# Side-chain edits in a minibinder against ribonuclease P protein

The target was the ribonuclease P protein component from Candidatus Wolfebacteria.

Target sequence: MLQKFFRLPIQEWMKDKKSKTIAIKGNFFIVRKRENGKNFSRFGVLASAKVFRGAVKRNRIKRKIFEAIRVSGLCQIPGKDILISVLPVAAGLPEEKIMESLPIILEKI

Starting binder: SKRREIRRLKREIRDNKEDVVEYKPEKLVAKDVIKLFKRKLKSASGSKKRELRRNIREFRRYKKIAIIGIRETKREIVRLKRELARVNQ

This is the structural model for those sequences.
């Protein structure tokens, strides 16, 4: 499980209208990144209600994505605040298919 | 049983309220991504321009999905509350 220190405060992200933001699109994800000025990176995850109905399913996929980020060591790379969103186009797919595509987009960070 | 039905209806209401909460940031994500891609479009040419236009169309659909999702989920909450009231009579 990714430590809270490395988790992006999404509400504060959404309020920030000034930071330069880069969008990276994958098949089932949109990743937005900003520079944060820190010696580490922070990650947030949004799961589409279209894809994951109910809090249980949404929290499960978020935990899996955070664990993948943890084991990848990406939080040790300096300077990025990263917000990952699972897109509605993923609706109807097995969780495994969605998770299989995650390393591809994470390599582009 | 009546008690089981009440418990089921209350759970469904809670789940739908949580879905509304999640659709709201989805709408904002789509709005923000469209803005980012429109900025890039201004200096793009050739196949990059076509790709950005496809992506903008895609995220306009996602924005619409979120708007419709909020509306339909709120309607379902109203329906479930009415059903719960009937069962409690």
């Amino acid at each position: 499980m990714l430590q809270k220190f490395f988790r992006l405060p999404i509400q504060e992200w959404m309020k920030d209208k000034k930071s330069k933001t880069i969008a990276i699109k994958g098949n089932f994800f949109i990743v937005r990144k900003r520079e944060n000025g820190k010696n580490f990176s922070r990650f947030g995850v949004l799961a589409s209600a279209k894809v994951f109905r109910g809090a249980v399913k949404r929290n499960r996929i978020k935990r899996k994505i955070f664990e993948a980020i943890r084991v990848s060591g990406l939080c040790q790379i300096p300077g990025k605040d990263i917000l990952i969103s699972v897109l509605p186009v993923a609706a109807g797919l097995p969780e495994e298919k969605i998770m299989e595509s995650l390393p591809i987009i994470l390599e582009k960070i | 049983s009546k008690r089981r039905e009440i418990r089921r209806l209350k759970r469904e209401i809670r789940d739908n309220k949580e879905d509304v909460v999640e659709y709201k940031p989805e709408k904002l994500v789509a709005k923000d991504v469209i803005k980012l891609f429109k900025r890039k479009l201004k200096s793009a040419s050739g196949s990059k321009k076509r790709e950005l236009r496809r992506n903008i169309r895609e995220f306009r659909r996602y924005k619409k999905i979120a708007i419709i999702g909020i509306r339909e989920t709120k309607r379902e909450i109203v329906r479930l509350k009415r059903e719960l009231a009937r069962v409690n009579q």

All structures and effects described here are unverified predictions from a structural model.

1. The first variant was L36→H + Y62→I. Binder L36, on helix 1, lay against target T21 and R32, while Y62, on helix 2, covered target L87, P88 and V89. Judged against the incumbent, the starting design, the pair greatly diminished predicted binding. No reliable complex emerged. A more polar residue at 36 or the missing ring at 62 could have weakened nonpolar packing.

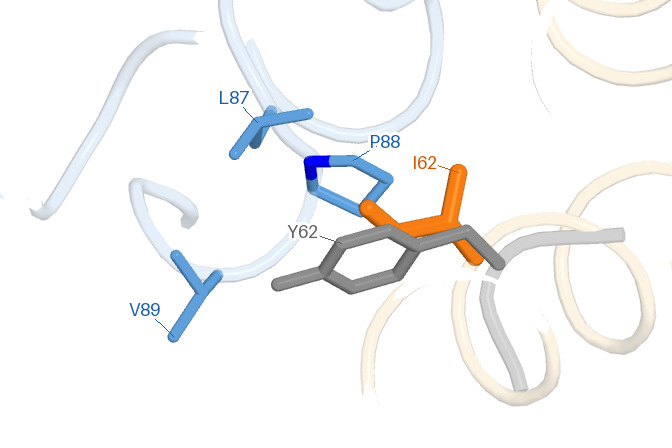
Y62→I beside target L87, P88 and V89, overlaid on the earlier pose, with the old side chain gray, the new one orange and target residues blue. Dashes in these pictures mark polar contacts in a single prediction; a bond that most other predictions lack is treated as absent in the text.

2. In E26→M + F37→L, both on helix 1, the glutamate had hydrogen-bonded to target S48 and the A49 backbone, and the phenylalanine had rested on target A23. The pair severely impaired modelled binding and left the pose uncertain. Methionine cannot reproduce a carboxylate's hydrogen bonds, a plausible cause, although the smaller leucine may have contributed.

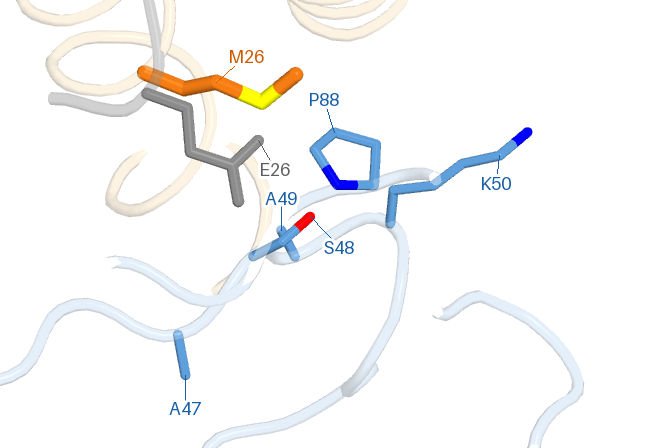
E26→M near target S48 and A49, overlaid on the earlier pose.

3. V21→K changed a helix 1 residue that had no persistent contact with the target. In predicted binding, the edit made the binder superior to the incumbent, and it was kept. The lysine also stayed clear of the target, so contacts did not explain the gain.

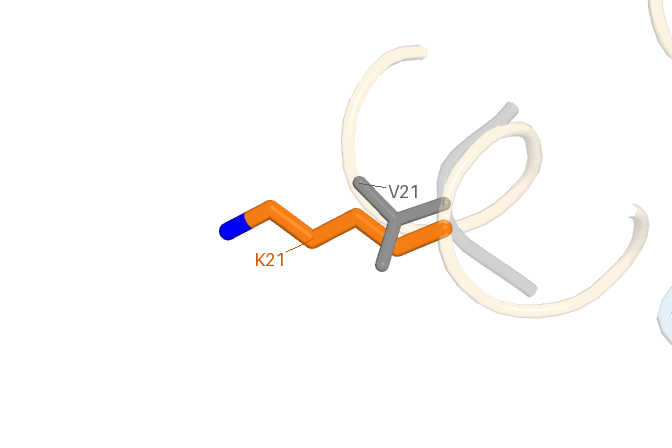
V21→K, with no target residue near enough to draw.

4. L28→I + V29→L altered neighbours on helix 1, where L28 grazed target M14 and V29 lay against target R32. The pair likely favored complex formation and was carried forward. I28 settled against M14, while L29 reached target M14, R32 and L83 and hydrogen-bonded to R32 through its backbone. Binder P25 also met M14, and L36 met target A23. Fuller nonpolar packing apparently outweighed the loss of binder D32's salt bridge to R32 and of the contacts from binder E22 and E26 to target A49.

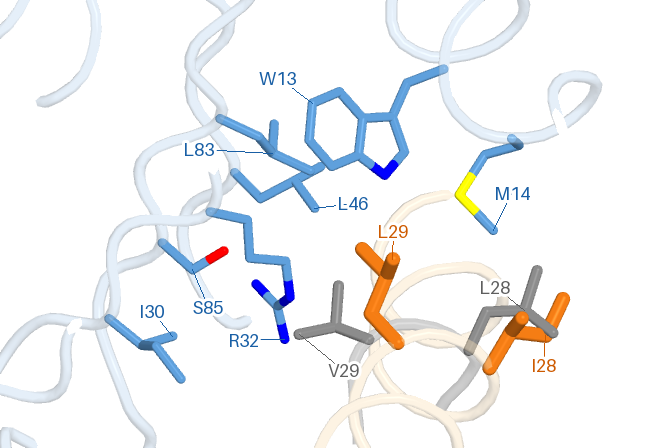
L28→I + V29→L among target W13, M14, R32 and L83.

5. In E18→S + N55→W, the backbone of E18 on helix 1 had hydrogen-bonded to target R58, and N55 on helix 2 had brushed target K25. The outcome was a large loss of predicted binding. W55 leaned on K25, but S18 made no lasting contact and binder Y62 lost target V89. Weakened contacts on both helices may have been responsible.

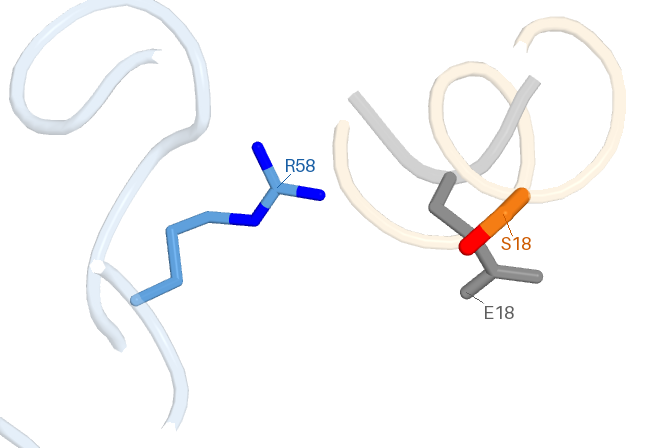
E18→S beside target R58.

6. Y23→W + F37→Q replaced two helix 1 rings: Y23 sat against target A49, and F37 now only skimmed target A23, K25 and I30. Against the incumbent, the pair conferred much weaker computed binding, with no dependable pose. The indole may have crowded the loop around A49, or the polar glutamine may have suited its partly nonpolar surroundings poorly.

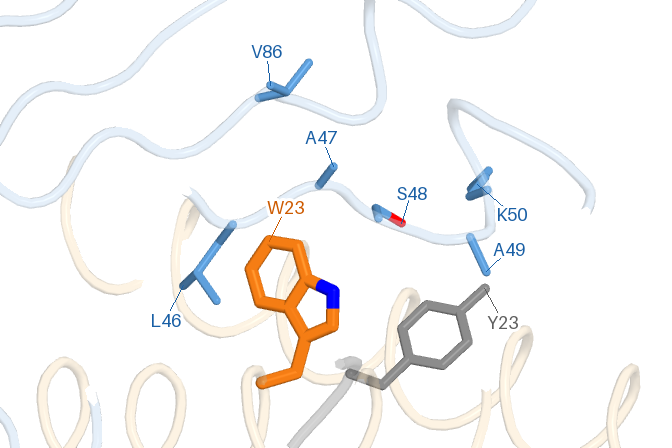
Y23→W near target S48, A49 and K50.

7. V33→W enlarged a helix 1 residue that rested on I30 in a target strand. This single edit sharply impaired predicted binding, and no trustworthy complex formed. A space that accommodated valine against the sheet probably had no room for a two-ring side chain.

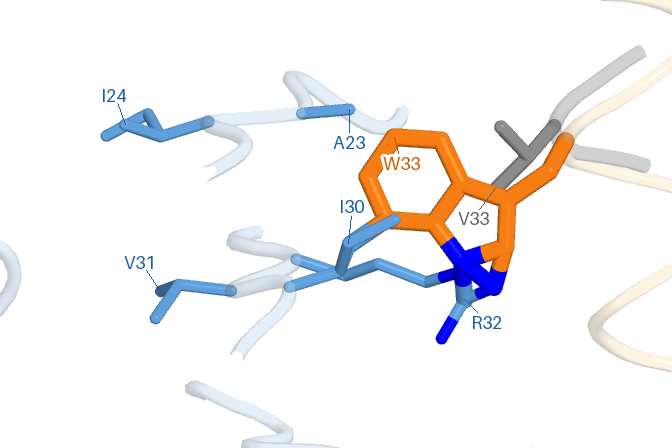
V33→W near target A23, I30 and R32.

8. N55→W was next tested alone, replacing the asparagine that brushed target K25. In binding the target, it presumably made the binder inferior to the incumbent. The tryptophan again lay on K25. Binder E26 regained its bond to target A49 and V33 reached target R32, but D19 lost a salt bridge to target R53 and Y62 again lost V89. That repeated loss suggested that bulk at 55 shifted the seating of helix 2.

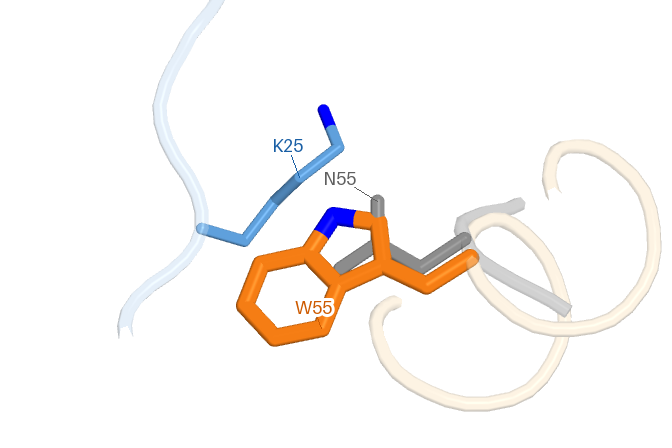
N55→W beside target K25.

9. D19→K + E26→F removed two helix 1 carboxylates. D19 formed salt bridges with target R53 and R58, bonded to the G54 backbone and touched A49, while E26 hydrogen-bonded to target S48. The pair likely disfavored complex formation strongly, and the model could not place the binder with confidence. Lysine would be repelled by the arginines, and phenylalanine could not replace the bond to S48, so either edit might have sufficed.

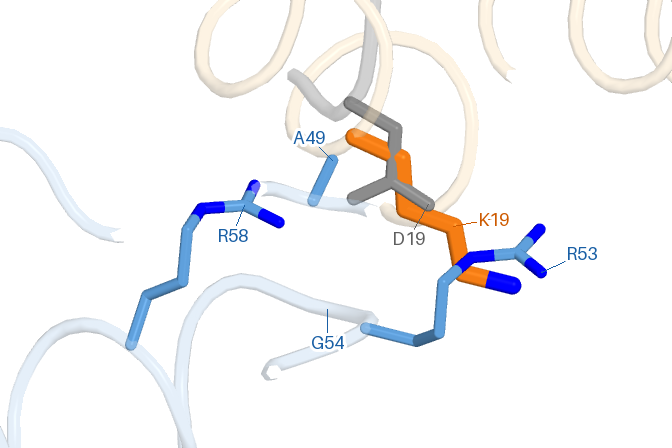
D19→K near target R53, G54 and R58, overlaid on the earlier pose.

10. In E18→R + Y23→R, the glutamate had bonded through its backbone to target R58, and the tyrosine had lain against target A49. The result was a steep loss of modelled binding, without a credible pose. Added positive charge near target K50, R53 and R58 was a likely cause, though losing the ring may also have mattered.

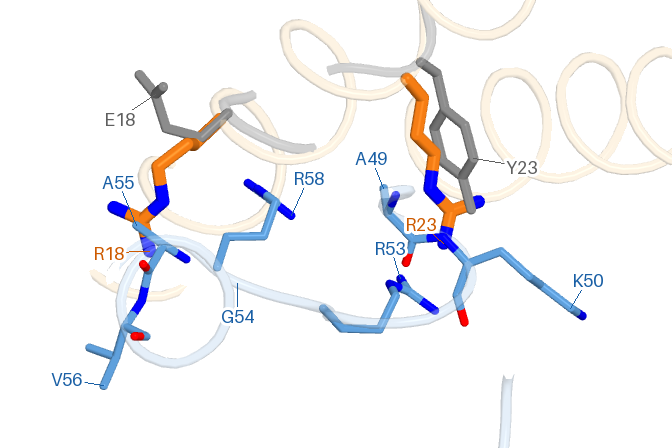
E18→R + Y23→R near target A49, K50, R53 and R58, overlaid on the earlier pose.

11. N88→Q lengthened a residue at the end of helix 2 that lay away from the interface. Judged against the incumbent, it conferred essentially no change in predicted binding and was not kept. Glutamine likewise found no partner, as expected of a conservative edit there.

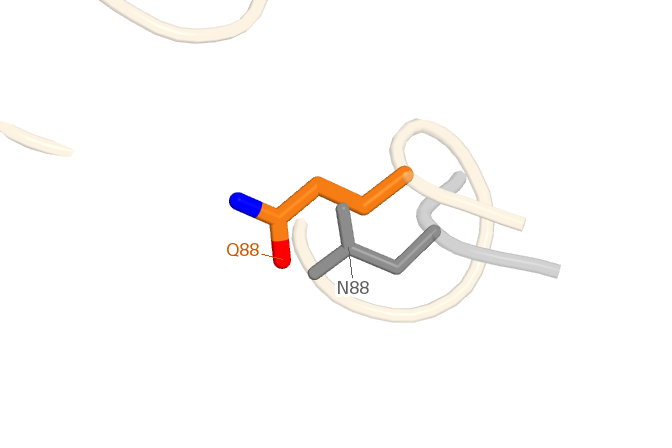
N88→Q, with no target residue within drawing range.

12. E18→S + E22→T shortened two helix 1 side chains. E18 had its backbone bond to target R58, while E22 formed salt bridges with target R58 and K62, lay against A47 and R58, and bonded to the A47 backbone. The pair improved predicted binding and became the incumbent. S18 kept the backbone bond, both new side chains hydrogen-bonded to R58, and T22 nestled against R58 and A49. Binder E26 recovered its bond to the A49 backbone. Short hydroxyl side chains may have allowed a closer fit that repaid the lost salt bridges. Since E18→S had also appeared in losing variant 5, its effect could not be separated from its partner's.

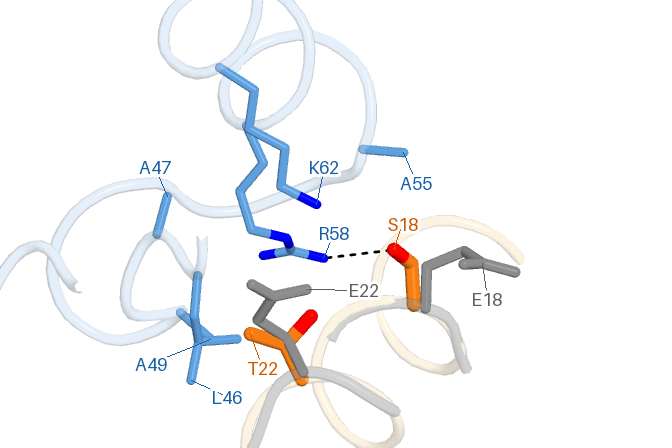
E18→S + E22→T near target A47, A49, R58 and K62.

13. In E26→L + I65→E, the glutamate had touched target L46 and S48 and hydrogen-bonded to S48 and the A49 backbone. I65, on helix 2, had lain along target K50. The pair presumably left the binder far inferior to the incumbent in binding, and its pose was unresolved. Every nonpolar replacement of E26 had fared badly, suggesting that its hydrogen bonds mattered, but each had come with a second edit.

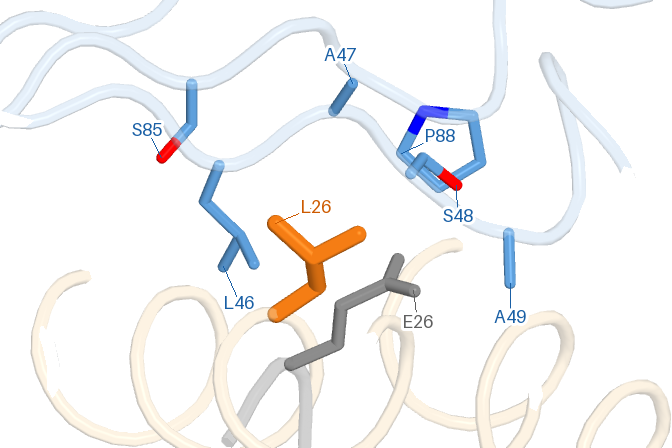
E26→L near target L46, S48 and A49, overlaid on the earlier pose.

14. N16→D placed a charge on helix 1 where the asparagine had just reached target R53. It likely left complex formation about unaffected and was not retained. Binder D16 and D15 both formed salt bridges with R53, while D19 lost its own bridge but stayed in contact. The arginine seemed to have exchanged partners for little net benefit.

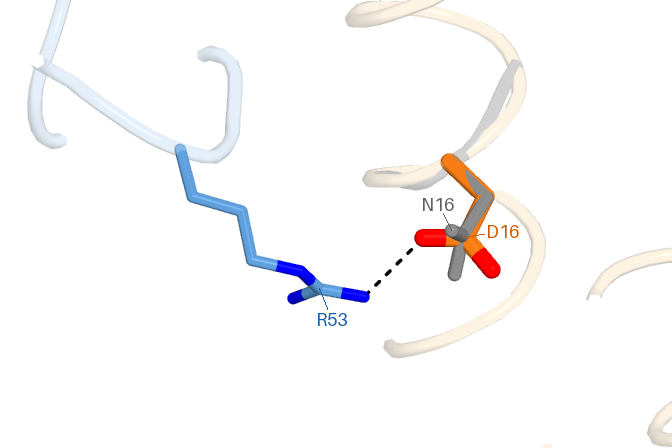
N16→D beside target R53.

15. Y62→A removed the helix 2 ring that covered target L87, P88 and V89. The outcome was a large loss of predicted binding, with no convincing pose. This edit isolated the position, and with variant 1 it suggested that the loop and helical turn there needed a broad aromatic surface.

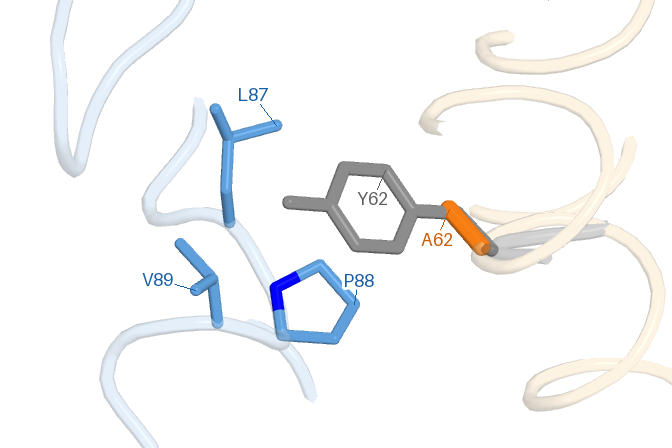
Y62→A beside target L87, P88 and V89, overlaid on the earlier pose.

16. In D15→Y + F59→R, the aspartate on helix 1 had rested on target G54, and the phenylalanine on helix 2 had sat among target K25, I30 and L87. Compared with the incumbent, the pair greatly diminished computed binding and gave no settled complex. Arginine probably suited a nonpolar patch beside a lysine poorly, though tyrosine could also have crowded G54.

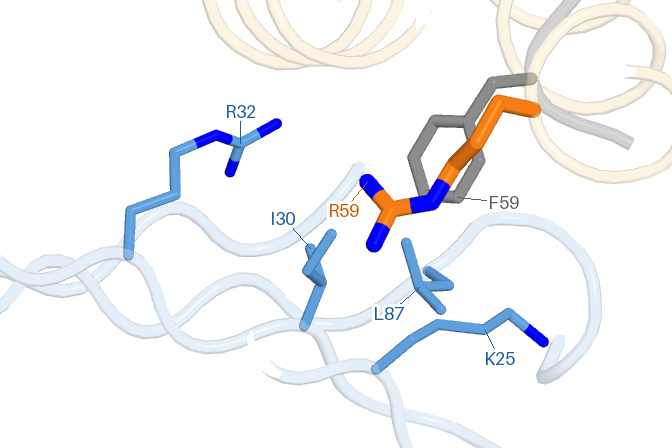
F59→R among target K25, I30, R32 and L87, overlaid on the earlier pose.

17. A30→P changed a helix 1 residue in glancing contact with target R32. It badly impaired predicted binding, and the pose became unreliable. Proline lacks a backbone amide hydrogen and probably distorted the helix between the contact residues L29 and V33.

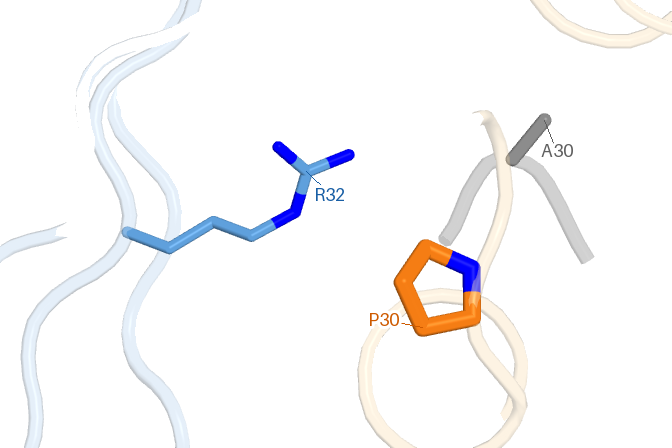
A30→P near target R32, overlaid on the earlier pose.

The best design was variant 12, which carried E18→S + V21→K + E22→T + L28→I + V29→L. It was predicted to bind far better than the starting design, with a confidently modelled interface.

Final binder: SKRREIRRLKREIRDNKSDVKTYKPEKILAKDVIKLFKRKLKSASGSKKRELRRNIREFRRYKKIAIIGIRETKREIVRLKRELARVNQ

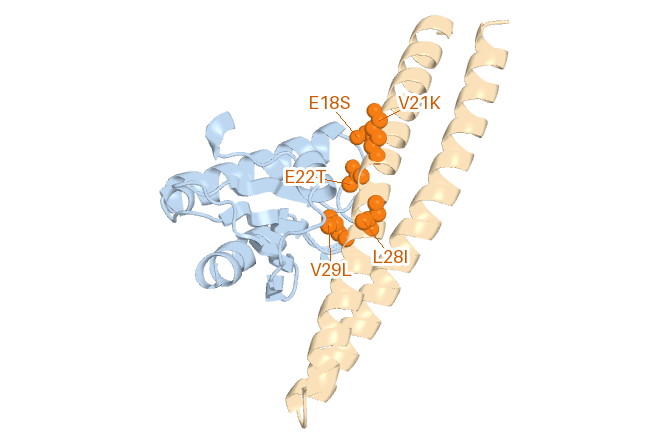
The final complex, with the target pale blue, the binder pale orange and side chains that differ from the start as orange spheres.

The predictions favored a binder with a polar stretch followed by compact nonpolar contacts on helix 1. Acidic D19 faced target R53 and R58, the small hydroxyl pair S18 and T22 engaged R58, and E26 hydrogen-bonded to the S48–A49 loop, with Y23 against A49. Further along, aliphatic I28 and L29 met target M14, L29 also reached R32 and L83, a small V33 fitted against I30, and L36 and F37 covered A23. Lysine was preferred to valine at binder position 21, for no evident interfacial reason.

On helix 2, the favored design had aromatic F59 on target I30 and L87, E58 paired with target K25, and I65 along target K50. Its Y62, over target L87, P88 and V89, had the most direct support as an anchor. Single edits argued against shrinking Y62, placing tryptophan at 33 or 55, or putting proline at 30. Paired edits suggested, less firmly, avoiding nonpolar residues at 26 and positive charge opposite the target's arginines and lysines.